# Side-chain replacements in a minibinder against an SMI1/KNR4 family protein

The binder covers an exposed strand and an adjoining, largely hydrophobic helical surface on its target, an SMI1/KNR4 family protein from Streptomycetaceae.

Target sequence: MLATDDSHQATDALVDLTPIPSDLTTLYWVISEASLADVDNGYFIHSPATVAEHFREYGPAPIDDESVALVFASDGGGHLFAIGDSGQVRKSTTASWFDDFEVAASSLQEFLEQLGRRIANQP

Starting binder, 63 residues: GSREVEKEFEEEDGKKKLILTFPNGTRIEFVLNPDAPPFPFELSEEDAPKILRFIMRRFFVLQ

Predicted starting complex, target first:
Amino acid sequence: MLATDDSHQATDALVDLTPIPSDLTTLYWVISEASLADVDNGYFIHSPATVAEHFREYGPAPIDDESVALVFASDGGGHLFAIGDSGQVRKSTTASWFDDFEVAASSLQEFLEQLGRRIANQP
Amino acid sequence: GSREVEKEFEEEDGKKKLILTFPNGTRIEFVLNPDAPPFPFELSEEDAPKILRFIMRRFFVLQ
Repeated sequence: MLATDDSHQATDALVDLTPIPSDLTTLYWVISEASLADVDNGYFIHSPATVAEHFREYGPAPIDDESVALVFASDGGGHLFAIGDSGQVRKSTTASWFDDFEVAASSLQEFLEQLGRRIANQP
Repeated sequence: GSREVEKEFEEEDGKKKLILTFPNGTRIEFVLNPDAPPFPFELSEEDAPKILRFIMRRFFVLQ
């Protein structure tokens, strides 16, 4: 069942605009979006269509070391999470697309593990 | 309390949703890619930190 062209349909809205980091493509193969509203103030993984809409409006995240960084997630405080070709996940320091981003996880896998630990640690 | 994660499947506007409710009451929701393999049905409280990684690894390795 491998090699069917249908495997790319989940990311079609985004691939026409910009290259997609491979780890993010892997995530979208499984889910299109996620809502962890009960974890802390909330965490949200955005759909490819939402990522595309934001990319059209704001462009890539302003991360000097990445050729194109895509904002793919957010938290309930309005912070944005972006990923680029390096695979690092960075978090905005404010609720703004135009401010600094700092490394939050070395990879998408680590970012997801952080979220998993937050689920496990909820009161 | 129960150690098992409760699983619910819903369909809304043509989208398949998976809702997980953990023993501590935490709920998380996924909209599933329709091409994704079936989600495993038996999860325990000990699997909570791994749930997102398990989803990625399960499907990524099989692809």

The binder's third strand pairs with the target's strand, forming backbone hydrogen bonds from Glu29 and Val31 to target Ser32, Glu33 and Ser35. Beside it, the binder's helix lies against target residues that include Leu27, Val30, Leu112 and Leu115. All structures and binding outcomes here are computed, not measured. Each design is built on the best one so far, the incumbent, and every replacement is in the binder.

1. Predicted binding under Lys15 to Gly, Phe22 to Val, Thr26 to Phe and Phe30 to Tyr is severely impaired. Beforehand, Phe22 rests on target Ile119 and Phe30 on target Ile31 and Ala34, while the other two strand positions only graze the target. The variant cannot be placed reliably, so its contacts are unknown and no single replacement can be blamed. The starting binder remains the incumbent.

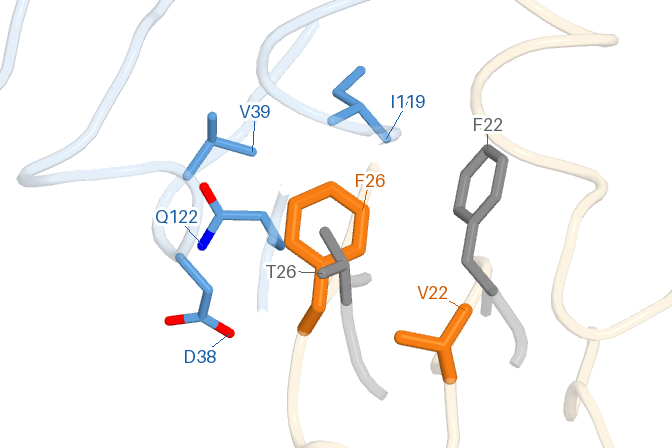
Thr26 to Phe and Phe22 to Val near target Asp38, Val39, Ile119 and Gln122, with old side chains gray, new ones orange and target residues blue. Here and below, any dashes link polar atoms that lie close in one sampled model; the text counts only contacts that most of the models share.

2. Swapped into the incumbent, Leu52 to Phe boosts predicted binding. Leucine at this helix position touches target Leu112 and Leu115; phenylalanine keeps both and also reaches target Leu36 and Ile45. The larger ring probably fills the hydrophobic space between the target's helix and strands more completely. The replacement is carried forward.

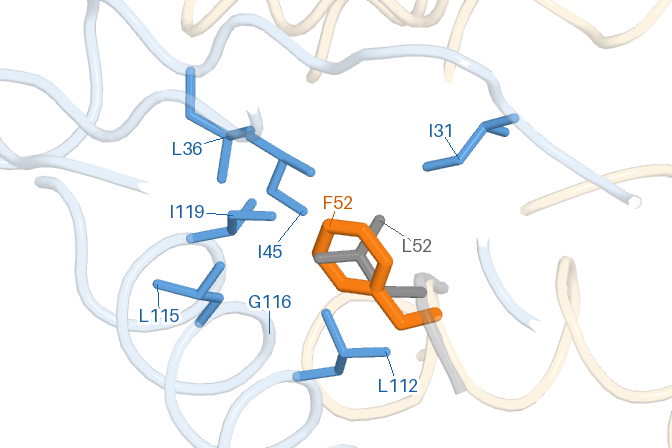
Leu52 to Phe among target Leu36, Ile45, Leu112 and Leu115.

3. Introduced into this binder, Val31 to Thr is a neutral change for modelled binding. Both residues lie against target Glu33 and make the same backbone hydrogen bonds to target Ser32 and Glu33. Threonine shares valine's branched, strand-favoring shape, which may explain the tolerance. Val31 stays.

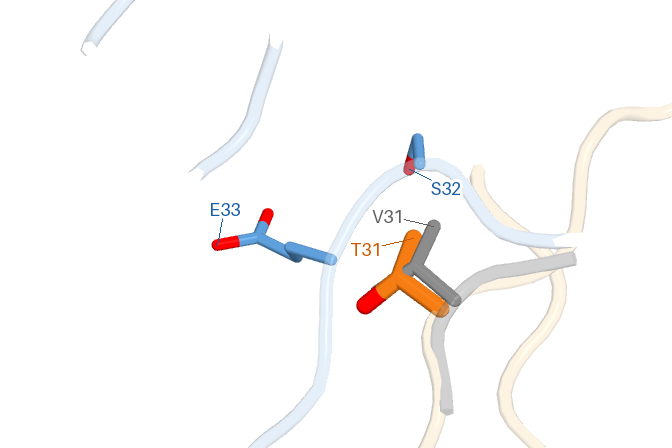
Val31 to Thr beside target Ser32 and Glu33.

4. Per the model, combining Gly25 to Leu, Phe30 to Met, Val31 to Arg and Ala48 to Lys greatly impairs recognition of the target. The three strand positions keep their contacts, and Arg31 adds a salt bridge to target Glu33. However, loop residue 48 loses its hold on target Ile119 and Ala120, and Phe52 no longer reaches target Ile45. The lost hydrophobic packing may outweigh the new charge pair, although no replacement is isolated. None is kept.

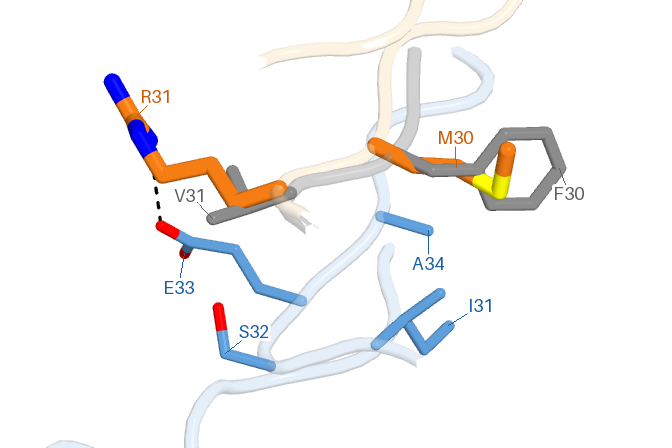
Val31 to Arg and Phe30 to Met along target Ile31, Ser32, Glu33 and Ala34.

5. The Ile28 to Val variant is predicted to bind about as tightly as the incumbent. Although one carbon smaller, valine still reaches from the third strand to target Leu36 and Ile119. Binder Asn24 loses a hydrogen bond to the backbone of target Pro123 at no evident cost. The incumbent is unchanged.

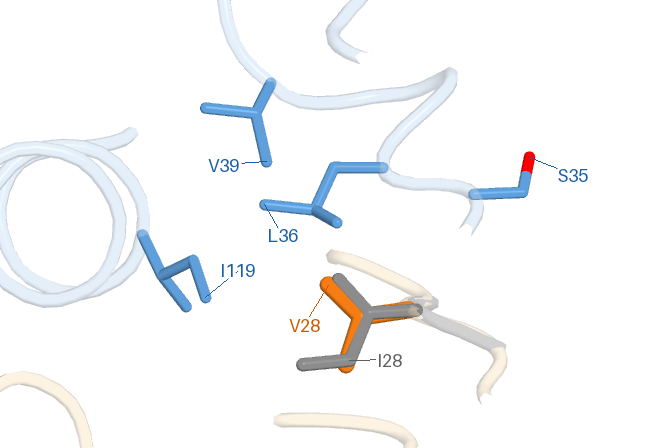
Ile28 to Val near target Leu36, Val39 and Ile119.

6. Against the incumbent, the Arg53 to Glu variant roughly ties on predicted affinity. Arginine on the binder's helix forms a salt bridge with target Glu113, whereas glutamate finds no lasting partner. That bridge apparently contributes little, as is common for charge pairs exposed to water. Arg53 is retained.

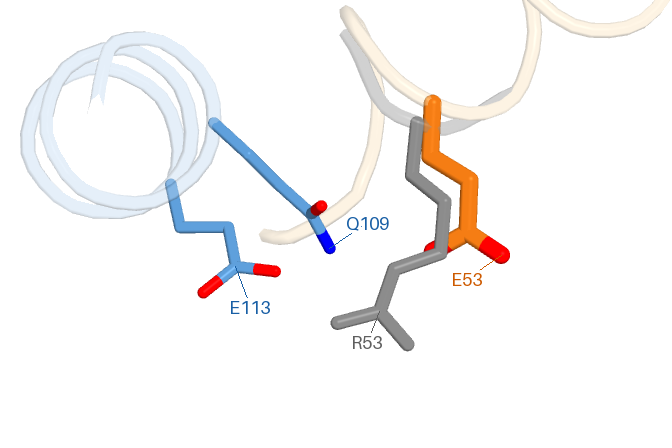
Arg53 to Glu opposite target Gln109 and Glu113.

7. Computed binding under Met56 to Leu is improved. This helix position gives up target Thr26 but stays against target Leu27 and Val30. Nearby, binder Phe59 picks up target Thr26, while Phe60 trades it for target Gln109. Leucine is less flexible than methionine and may seat more readily on this hydrophobic patch, though the shifted rings could also contribute. Leu56 joins Phe52 in the incumbent.

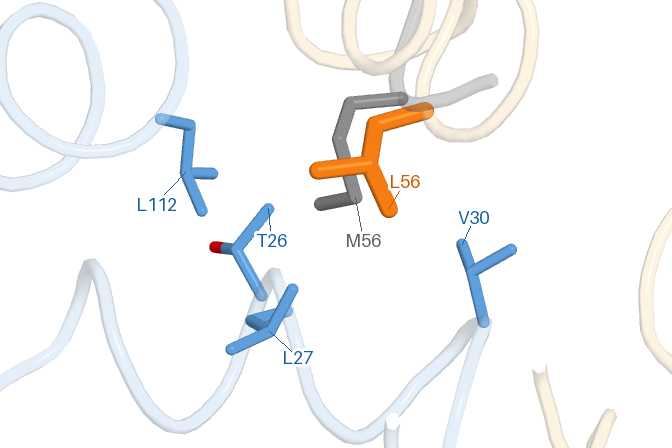
Met56 to Leu among target Thr26, Leu27, Val30 and Leu112.

8. Placed in the incumbent, Asn33 to His does not appreciably alter predicted binding. This loop residue loses a hydrogen bond to the backbone of target Tyr28 and gains contact with target Ala10. Its packing against target Trp29 and Val30 persists, as does its backbone bond to the latter, so the exchange seems even. It is not adopted.

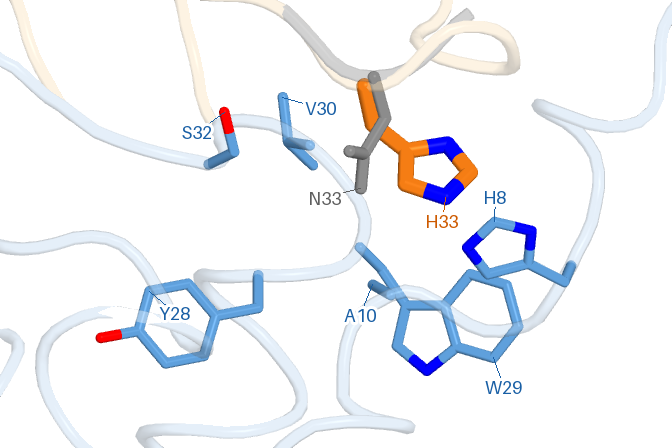
Asn33 to His near target Ala10, Tyr28, Trp29 and Val30.

9. Introduced together, Phe22 to Lys, Ile28 to Val, Phe52 to Arg and Phe60 to Leu are a major setback for predicted binding. No dependable bound arrangement emerges. In the incumbent, Phe22 and Ile28 meet target Ile119, Phe52 meets target Ile45, Leu112 and Leu115, and Phe60 meets target Gln109 and Leu112. Placing two charges against hydrophobic surface is a plausible cause, but their effects are not separated. The set is discarded.

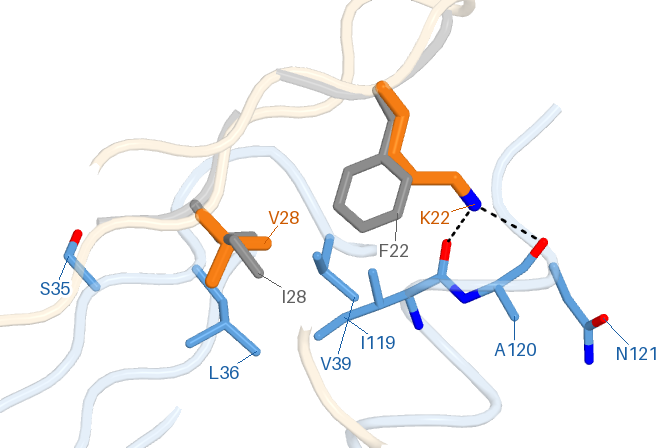
Ile28 to Val and Phe22 to Lys near target Leu36, Val39, Ile119 and Ala120.

10. Per the model, Ile28 to Val alone, now alongside Leu56, probably leaves recognition of the target intact. Either side chain contacts target Leu36 and Ile119, again suggesting that isoleucine's extra carbon is dispensable. The incumbent stands.

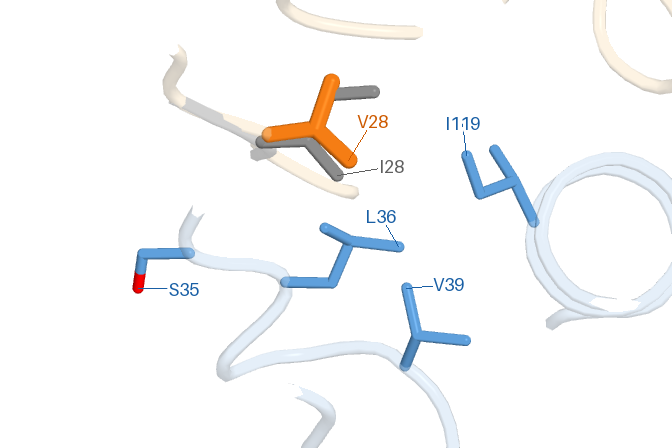
Ile28 to Val beside target Ser35, Leu36 and Ile119.

11. The variant with Phe22 to Val, Glu29 to Lys, Ala48 to Met and Phe52 to Leu is expected to bind far less tightly than the incumbent. Val22 still touches target Ile119, and Lys29 preserves the backbone pairing with target Ser35. Position 48 loses target Ala120, position 52 loses target Ile45, and Arg27 loses its backbone hydrogen bond to target Asp38. Undoing the gain of design 2 probably accounts for part of the decline. All four are dropped.

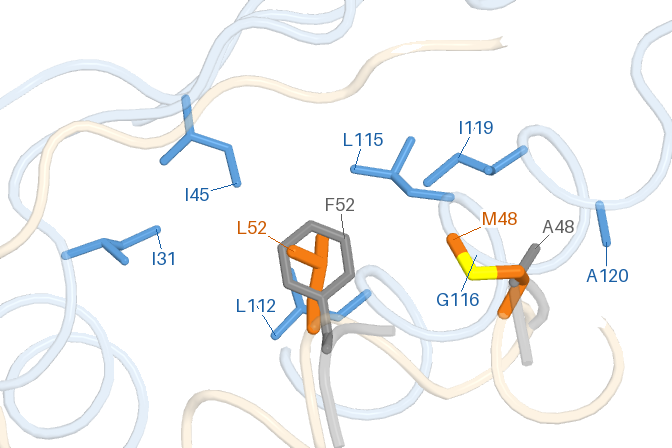
Phe52 to Leu and Ala48 to Met among target Ile45, Leu112, Leu115, Ile119 and Ala120.

12. Against the incumbent, the Leu32 to Phe variant loses on computed affinity. Leucine, at the end of the third strand, only brushes target Val30 and Ile31. Phenylalanine presses against both, but neighboring binder Asn33 loses its packing on target Val30. The ring may gain its contacts at the expense of the local fit. Leu32 stays.

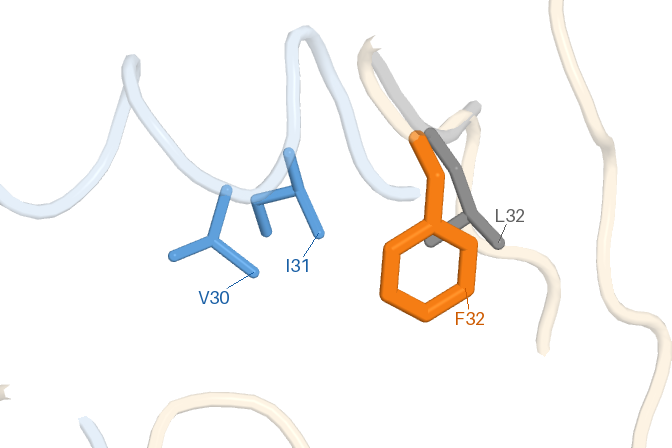
Leu32 to Phe beside target Val30 and Ile31.

13. Predicted binding under Ile51 to Val is essentially preserved. Both side chains at this helix position make only glancing contact with target Gly116 and Ile119, so shortening it probably removes little from the interface. The incumbent keeps Ile51.

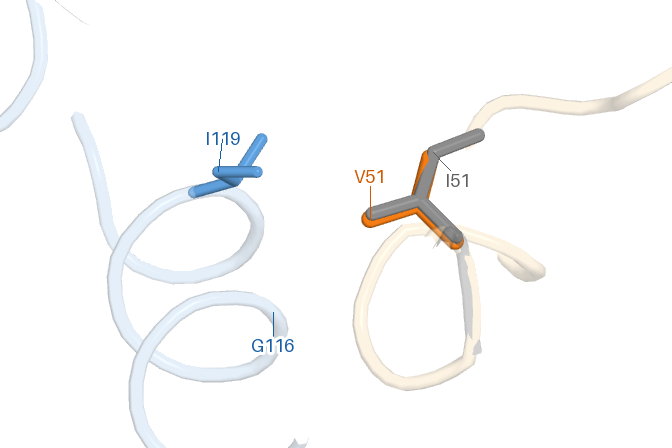
Ile51 to Val near target Gly116 and Ile119.

14. Swapped into the incumbent, Leu32 to Gln sharply impairs modelled binding. Glutamine skims target Val30 and Ile31 just as leucine does, so the contacts do not explain the loss. Together with design 12, this suggests a preference for a medium-sized hydrophobic residue, perhaps to support the binder's own fold. The replacement is rejected.

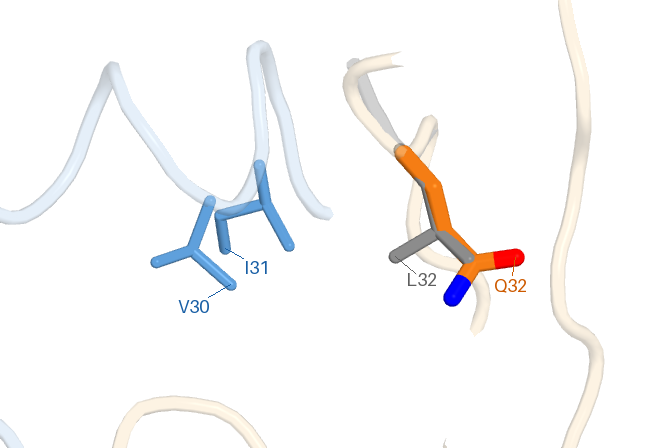
Leu32 to Gln beside target Val30 and Ile31.

15. In this binder, Asp35 to Glu is a neutral change for predicted binding. Aspartate in this loop has no persistent target contact, and the longer glutamate, carrying the same charge, only just reaches target Ser7. The position appears peripheral, and Asp35 remains.

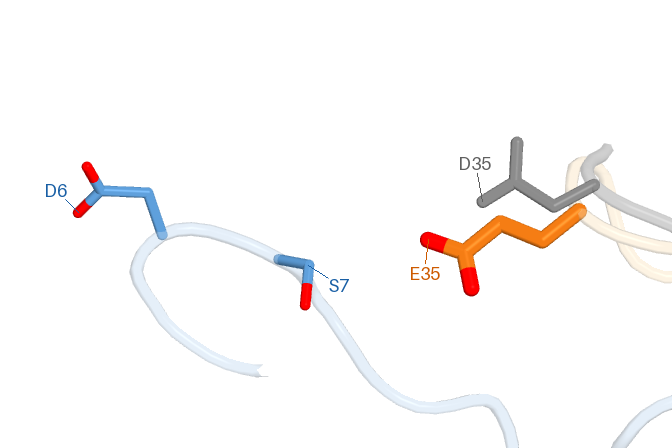
Asp35 to Glu near target Asp6 and Ser7.

16. Per the model, combining Ser2 to Pro, Ile28 to Val, Ile55 to Val and Val61 to Leu enhances recognition of the target. Loop positions 2 and 61 have no stable target contact before or after. Position 28 still meets target Leu36 and Ile119, and helix position 55 remains at the fringe of target Val30 and Ile31. Binder Val31 even loses a hydrogen bond to target Ser32, though the strands stay paired. The contacts do not account for the gain, and no single replacement can be credited. All four are carried forward.

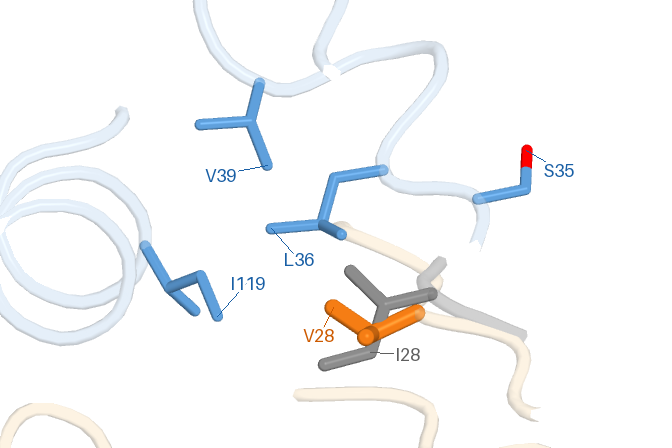
Ile28 to Val among target Ser35, Leu36, Val39 and Ile119.

17. The Asn33 to His variant is computed to bind about as tightly as the new incumbent. Histidine preserves the contacts with target Trp29 and Val30, and additionally touches target Ser7 and hydrogen bonds to its backbone. As in design 8, reaching toward the target's N-terminus brings no evident benefit. Asn33 is retained.

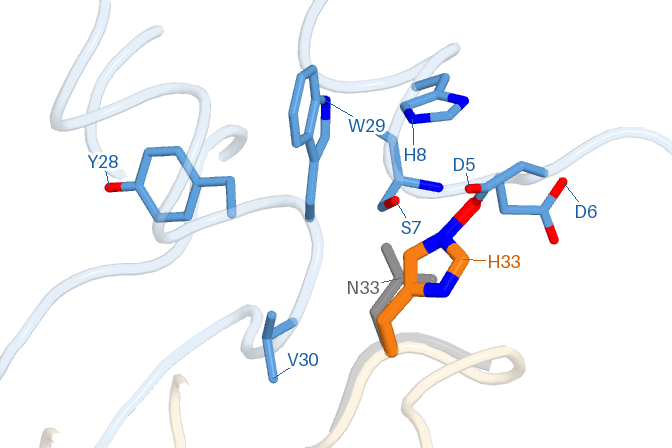
Asn33 to His near target Ser7, Trp29 and Val30.

The best binder overall is design 16, which carries Ser2 to Pro, Ile28 to Val, Leu52 to Phe, Ile55 to Val, Met56 to Leu and Val61 to Leu. Its interface is modelled with confidence, and its predicted binding is far better than that of the starting binder.

Final sequence: GPREVEKEFEEEDGKKKLILTFPNGTRVEFVLNPDAPPFPFELSEEDAPKIFRFVLRRFFLLQ

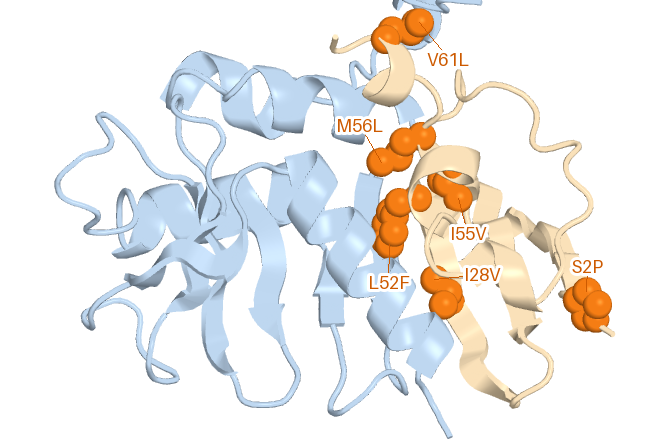
The whole final complex, with the target pale blue, the binder pale orange and side chains that differ from the start as orange spheres.

The predictions favor a binder that pairs with the target's strand through the backbone of positions 29 and 31 and covers the neighboring surface with hydrophobic side chains. The clearest gains come from phenylalanine at binder position 52, against target Ile45, Leu112 and Leu115, and leucine at 56, against target Leu27 and Val30. Binder position 32 prefers leucine, 28 accepts isoleucine or valine, and 31 accepts valine or threonine. Binder Phe22, Phe30 and Ala48 appear worth keeping, although that evidence comes only from combined replacements. The polar exchanges tried at binder positions 33, 35 and 53 make little difference. The predictions argue against phenylalanine or glutamine at binder position 32 and, less directly, against charged side chains at 22, 48 and 52, which face hydrophobic parts of the target.